The binder covers a surface of Streptomyces D-ribose pyranase made mostly of loops, with a few helix and strand residues among them. Aromatic side chains lie there beside acidic and basic groups and exposed backbone. The binder is a helical minibinder of 70 residues.

Target sequence: MQRSGIIHHELAGLIAGLRHTDTFVISDAGLPLPPGIPTVDLGYRYGRPPFLDIAEAVLAQVVVEHSWVTDRVREINPTVYTALRSFGLEPEPLDHDEFKARVGDVKFAVRTGEDTFYANVLCRAGVPFTP

Starting binder sequence: HRFLRAMRARVNRYMNLDPDEAAEALARALQEFFAREDSLSPEERRAFYERLREMMREVDERFRALEAEQ

The two are predicted to dock like this:
Amino acid sequence: MQRSGIIHHELAGLIAGLRHTDTFVISDAGLPLPPGIPTVDLGYRYGRPPFLDIAEAVLAQVVVEHSWVTDRVREINPTVYTALRSFGLEPEPLDHDEFKARVGDVKFAVRTGEDTFYANVLCRAGVPFTP
Amino acid sequence: HRFLRAMRARVNRYMNLDPDEAAEALARALQEFFAREDSLSPEERRAFYERLREMMREVDERFRALEAEQ
């Protein structure tokens, strides 16, 4: 059995498939996800799993070169915004309609049960190596 | 607080679909309630709950309309 890390085999497989500039979203319970996007829906009840638990686990496995959040999250849900920064992100704010439009282009989505507000992060995968 | 969690989940969906100032005000009030709930007296909880119900009524028609569009 694995010693640590992500043990959900579909999620682990999607993460392993990330290449430079591929994008993904980690979402709250209510973010609209267009049909046809490969989605790991972990939301088994309201609030569960929490967004930050999933974000921490995924971001520990992925080099993220750029990230985005809805431009209202810093004011409306500062706990989520602050925690994303503690995970090493510096998310760029986007208008919420533009954020949702970009979700249509992601390689995959991870849905959480998070029922607080604007708890969504769009990530672009970077490279784990430097000369 | 199963009712308030169901209200928060509904507001979460509404905020994702088409947020406005009234929805954001309700979201802030819900965040404040859940951050403080263990420190509130029974009277304070009741007053806060009635405030949340009033704010929910203000957005309810619009949320029903958005649900009908989905």

All complexes described here are computed models, and the binding outcomes are predictions drawn from them rather than measurements.

The starting binder meets the target through its first two helices and the loop between them. Each trial makes one or more swaps in the working design, meaning the best binder so far, and is compared with it. The starting sequence is the first working design.

When M15L/P19L is introduced in trial 1, predicted binding declines sharply. Binder M15, in helix 1, rests against target Y118, while binder P19, in the loop, lies against target H96 and Y118. The variant cannot be placed reliably on the target, so its new contacts are unknown. Both swaps keep a nonpolar side chain, but one adds a branch and the other removes the proline ring that restrains the backbone. This trial alone cannot separate their effects, and the pair is dropped.

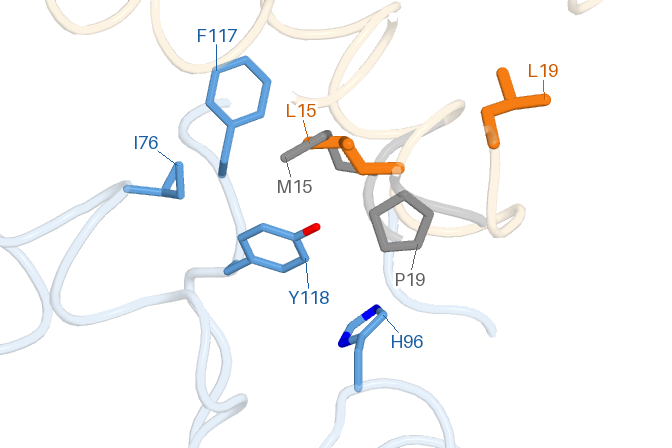
M15L/P19L beside target I76, H96, F117 and Y118, with old side chains in gray, new ones in orange and target residues in blue. Dashes in these pictures mark polar contacts in a single prediction; some don't hold up in repeat predictions, and the text doesn't count them.

Trial 2 tests N16K, and the predicted verdict is a large loss. Binder N16, late in helix 1, hydrogen-bonds to target D28 and N120 and packs against target G30 and L31, while its backbone bonds to target H96 and K100. No dependable complex emerges with lysine. Although a positive charge might seem suited to target D28, lysine is probably too long for this site, and it cannot both donate and accept hydrogen bonds as an amide does.

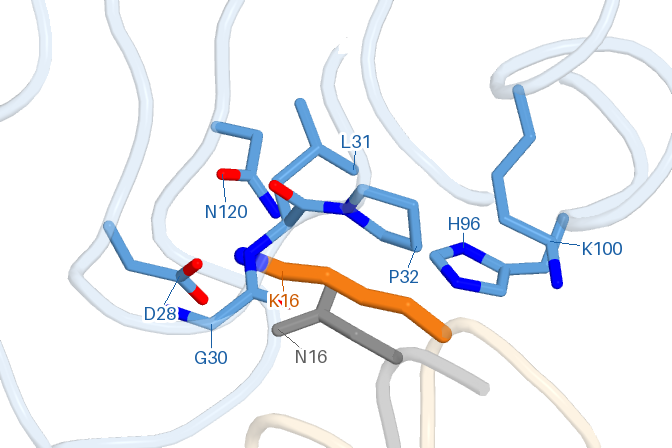
N16K, laid onto the working design's pose, among target D28, G30, L31 and N120.

With R13Q/M15F, in trial 3, the binder is predicted to hold the target far less tightly. In helix 1, binder R13 only grazes target G30, whereas M15 packs against target Y118. The variant's position is uncertain. A rigid phenyl ring may fit poorly where methionine can bend, but the swap at 13 also removes a charge, so neither change can be singled out.

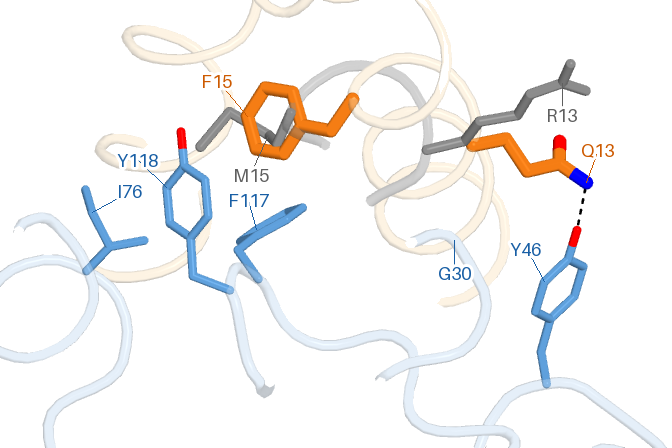
R13Q/M15F with target G30, Y46, F117 and Y118.

When R28F/Q31I enters helix 2 in trial 4, modeled binding falls steeply. Binder R28 forms a salt bridge with target E75 and leans on target I76, though it also sits near the like charge of target R72. Binder Q31 hydrogen-bonds to target N77 and touches target T116 and F117. The variant finds no convincing placement. Its nonpolar side chains can supply neither the salt bridge nor the hydrogen bond, which plausibly outweighs any relief from repulsion.

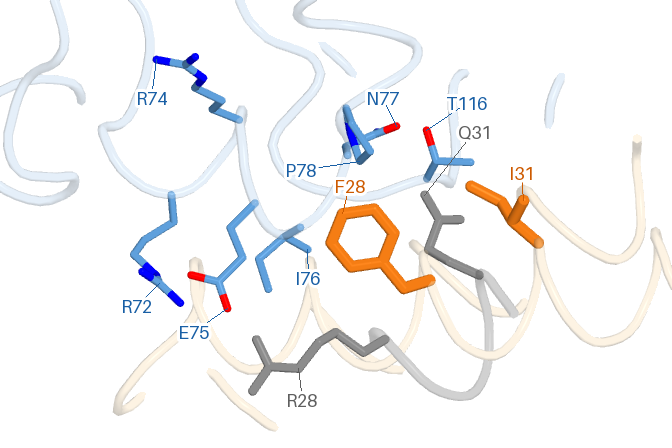
R28F/Q31I, overlaid on the working design's pose, near target R72, E75, I76 and N77.

Trial 5 assesses P19V/E24Q, and the computed result is a heavy loss. Where binder P19 packs against target H96 and Y118, valine only brushes these residues and target R72. Binder E24, in helix 2, makes a salt bridge with target R72, contacts target I76 and hydrogen-bonds to target Y118. Glutamine keeps that hydrogen bond and still touches R72, but gives up the salt bridge and the I76 contact. The close approach of binder R28 to target R72 also disappears, without rescuing the design. Looser loop packing and the missing charge pair are both likely costs.

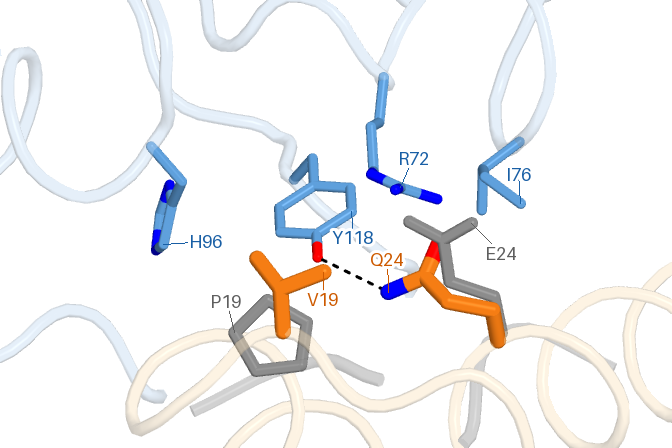
P19V/E24Q with target R72, I76, H96 and Y118.

With R8K, in trial 6, the binder is expected to bind much more weakly. Binder R8, in helix 1, lies along target D115, T116 and F117 and forms a salt bridge with D115. Lysine preserves the charge, yet no clear binding arrangement results. This suggests that the target loop needs the reach or the broad, flat guanidinium group of arginine as well as its charge.

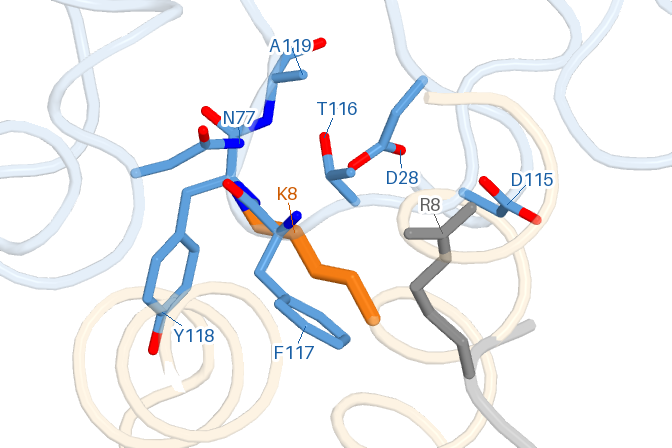
R8K, superimposed on the working design's pose, beside target D115, T116 and F117.

When N16E/Q31N is made in trial 7, predicted binding drops markedly. The first swap puts an acid where binder N16 bonds to target D28 and N120. The second shortens the amide with which binder Q31 reaches target N77. The model is too uncertain to supply new contacts. Repulsion from target D28 is a reasonable suspicion, although the paired swaps leave the cause open.

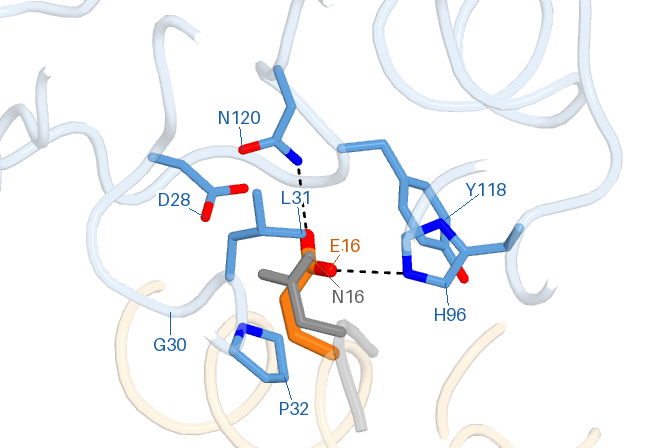
The N16E swap with target D28, G30, L31 and N120.

Trial 8 takes N16E alone, and the predicted verdict is again a large loss. The hydrogen-bonded position of binder N16 gives way to an ill-defined complex, so this swap is enough to account for the previous result, and the effect of Q31N is left unresolved. Because lysine and glutamate both fare badly, the site by target D28 and N120 appears to favor a short, neutral amide over a longer side chain of either charge.

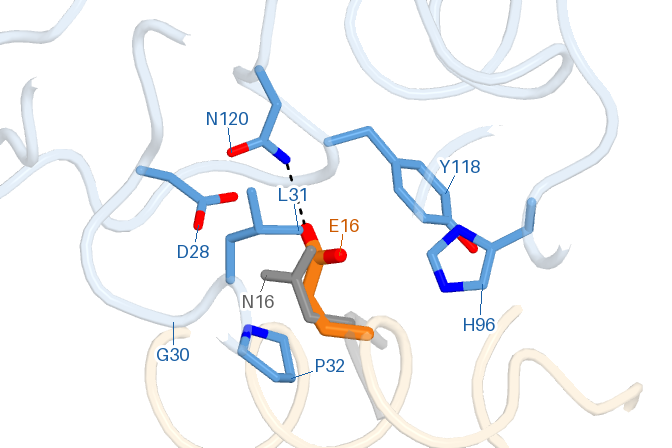
N16E near target D28, H96, Y118 and N120.

With Q31W, in trial 9, the modeled binder grips the target far less tightly. Binder Q31 adjoins target F117, so an aromatic replacement might be expected to stack there, but the variant has no well-defined position. Tryptophan may be too bulky for the space beside target T116 and F117, and it discards the amide that bonds to target N77.

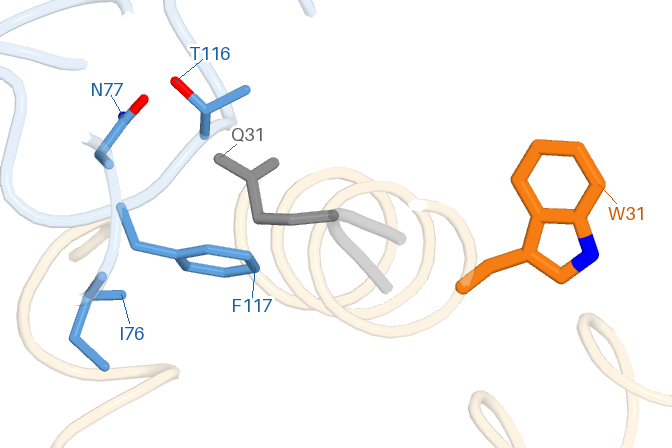
Q31W, set on the working design's pose, with target I76, N77, T116 and F117.

When R8E/E24I is introduced in trial 10, computed binding declines severely. The swaps remove the binder's side of the salt bridges to target D115 and R72. Glutamate at 8 would face a like charge, and isoleucine at 24 cannot hydrogen-bond to target Y118. No trustworthy complex is obtained, and either change could be responsible.

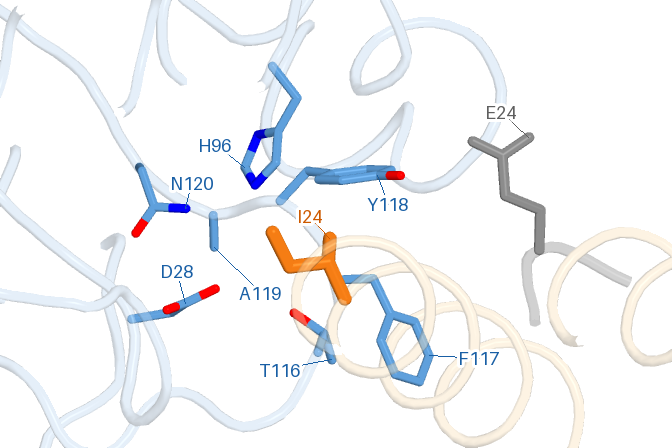
The E24I swap, laid onto the working design's pose, with target H96, F117 and Y118.

Trial 11 examines N12T, and the prediction is a major loss. Binder N12, in helix 1, hydrogen-bonds to target D28 and to the backbone of target G30 and T116, and packs against target D115 and F117. It thus links two separate loops of the target. The threonine variant does not dock convincingly. Its shorter, branched side chain probably cannot span those partners with a single hydroxyl.

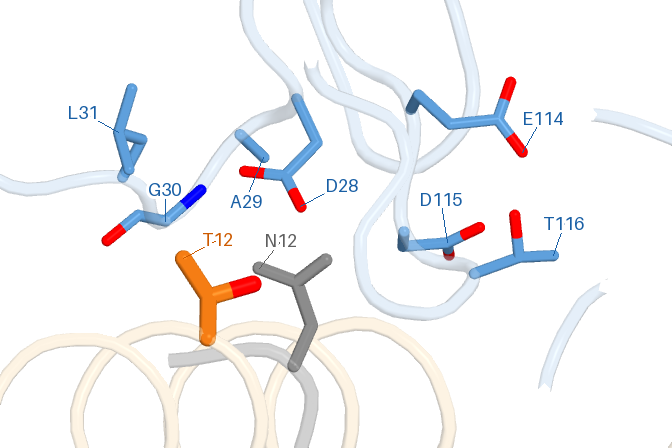
N12T, overlaid on the working design's pose, among target D28, G30, D115 and T116.

With A27K, in trial 12, predicted affinity is much lower. Binder A27, in helix 2, sets its methyl group against target F117. The lysine variant's contacts cannot be assigned, but a long, charged side chain seems ill suited to such close packing on an aromatic ring. The working design is still the starting sequence.

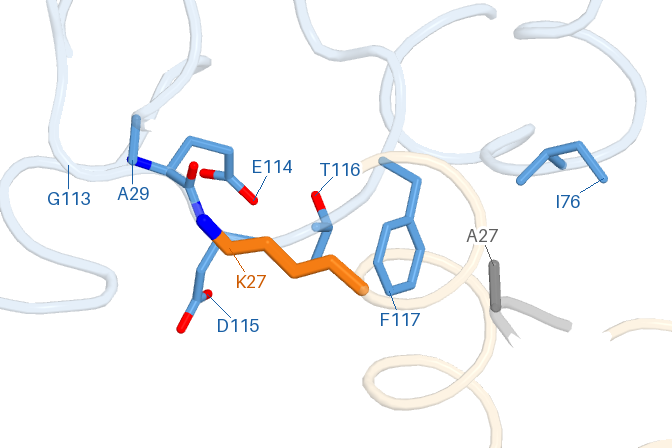
A27K, placed on the working design's pose, near target I76, T116 and F117.

When M15L is introduced by itself in trial 13, predicted binding improves. Binder M15 packs against target Y118, and leucine keeps that contact while adding target F117. Its compact, branched shape appears to suit the adjacent rings, and it has less flexibility to lose on binding. The result also points to P19L, alone or in combination with M15L, as the liability in trial 1. M15L is carried into the working design.

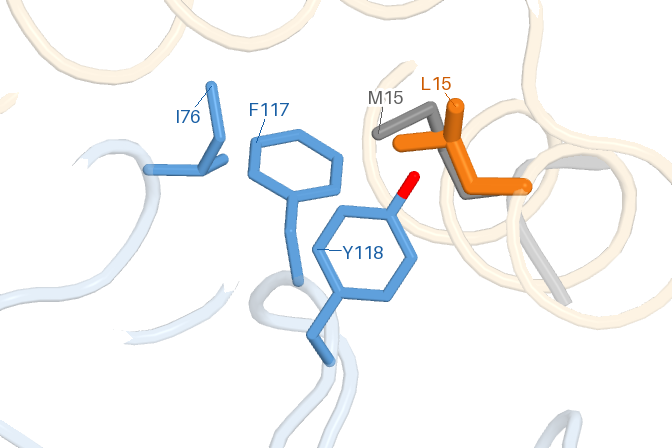
M15L with target I76, F117 and Y118.

Trial 14 applies N12D to this new working design, and the computed verdict is a large loss. Aspartate has nearly the shape of binder N12, yet the complex becomes unresolved. It lacks the amide's hydrogen-bond donor and would bring negative charge between target D28 and D115. Together with N12T, this suggests that both the geometry and the neutral donor group of asparagine matter.

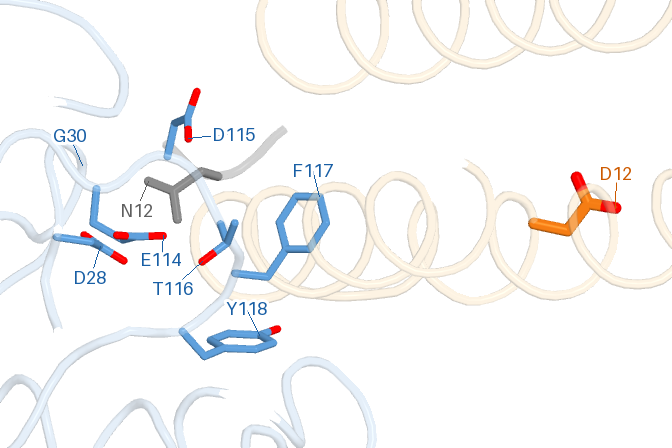
N12D, superimposed on the working design's pose, among target D28, G30, D115 and T116.

With L30K, in trial 15, the binder is predicted to attach far more weakly. Binder L30, in helix 2, joins V11, L15 and A27 in a nonpolar lining around target F117. The model offers no reliable orientation for the variant. As with A27K, the likely penalty comes from putting a charge into that lining.

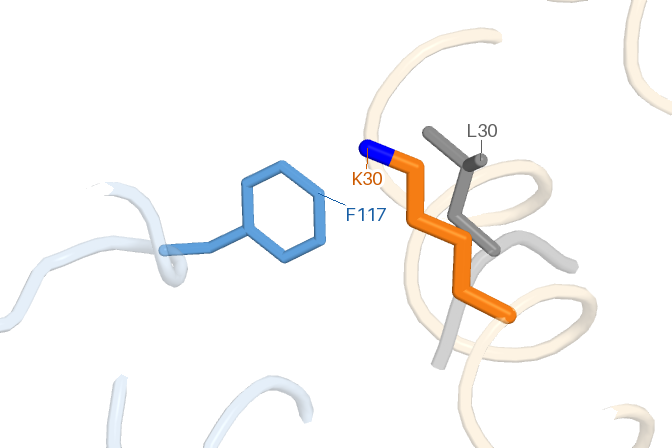
L30K, set on the working design's pose, beside target F117.

When Q31N/F33V is made in helix 2 in trial 16, modeled binding strengthens. In the current working design, binder Q31 hydrogen-bonds to the backbone of target I76, rather than to target N77 as at the start. Asparagine retains this backbone bond and also packs against target F117. Binder position 33 makes no persistent target contact as either phenylalanine or valine, so contacts do not explain any effect it has. Elsewhere, binder R5 gains packing against target Y46 and a salt bridge with target D115. The shorter amide may let the binder seat better, but neither swap can be credited alone. Both are carried forward.

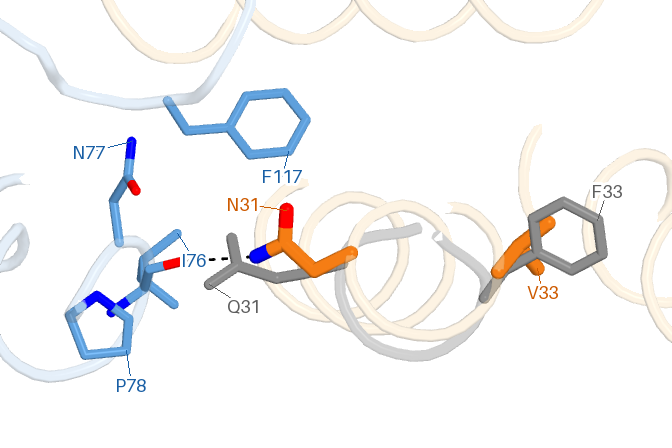
Q31N/F33V with target I76, N77, P78 and F117.

Trial 17 evaluates R8Y/A27L, and the predicted outcome is a steep loss. Tyrosine cannot reproduce the salt bridge from binder R8 to target D115, and leucine adds bulk where binder A27 meets target F117. The variant settles into no credible arrangement. Lost charge pairing and crowding are each consistent with earlier swaps at these positions, though their shares cannot be separated.

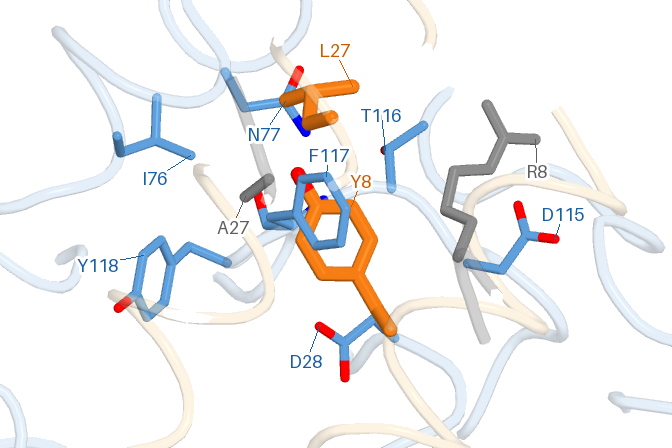
R8Y/A27L with target I76, D115, T116 and F117.

The best design overall is that of trial 16, which carries M15L/Q31N/F33V. It is predicted to bind far better than the starting binder, and its interface is modeled with confidence.

Final binder sequence: HRFLRAMRARVNRYLNLDPDEAAEALARALNEVFAREDSLSPEERRAFYERLREMMREVDERFRALEAEQ

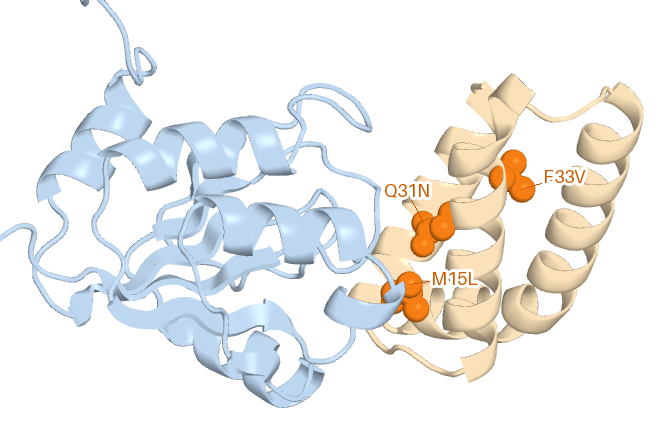
The whole final complex, with the target in pale blue, the binder in pale orange and the side chains changed by M15L/Q31N/F33V as orange spheres.

The predictions favor a binder that anchors helix 1 through closely matched polar groups. Binder N12 and N16 supply short, neutral amides to target D28, N120 and nearby loop backbone, and binder R8 pairs with target D115 in a way lysine does not appear to match. Binder R5 also engages target D115 and Y46 in the final model, though it is not tested directly. Around target F117 and Y118, the models favor modest nonpolar side chains, namely leucine at binder positions 15 and 30 and alanine at 27, alongside the untested V11.

The predictions also support proline at binder position 19, glutamate at 24 facing target R72, arginine at 28 facing target E75, and a small amide at 31 by the backbone of target I76, although this evidence comes mostly from paired swaps. They argue against charges at binder positions 12 and 16, threonine at 12, lysine in the lining around target F117, and a bulky ring at 31. Even conservative swaps at the polar anchors are predicted to be costly, while the favored changes preserve those anchors and add packing against target F117.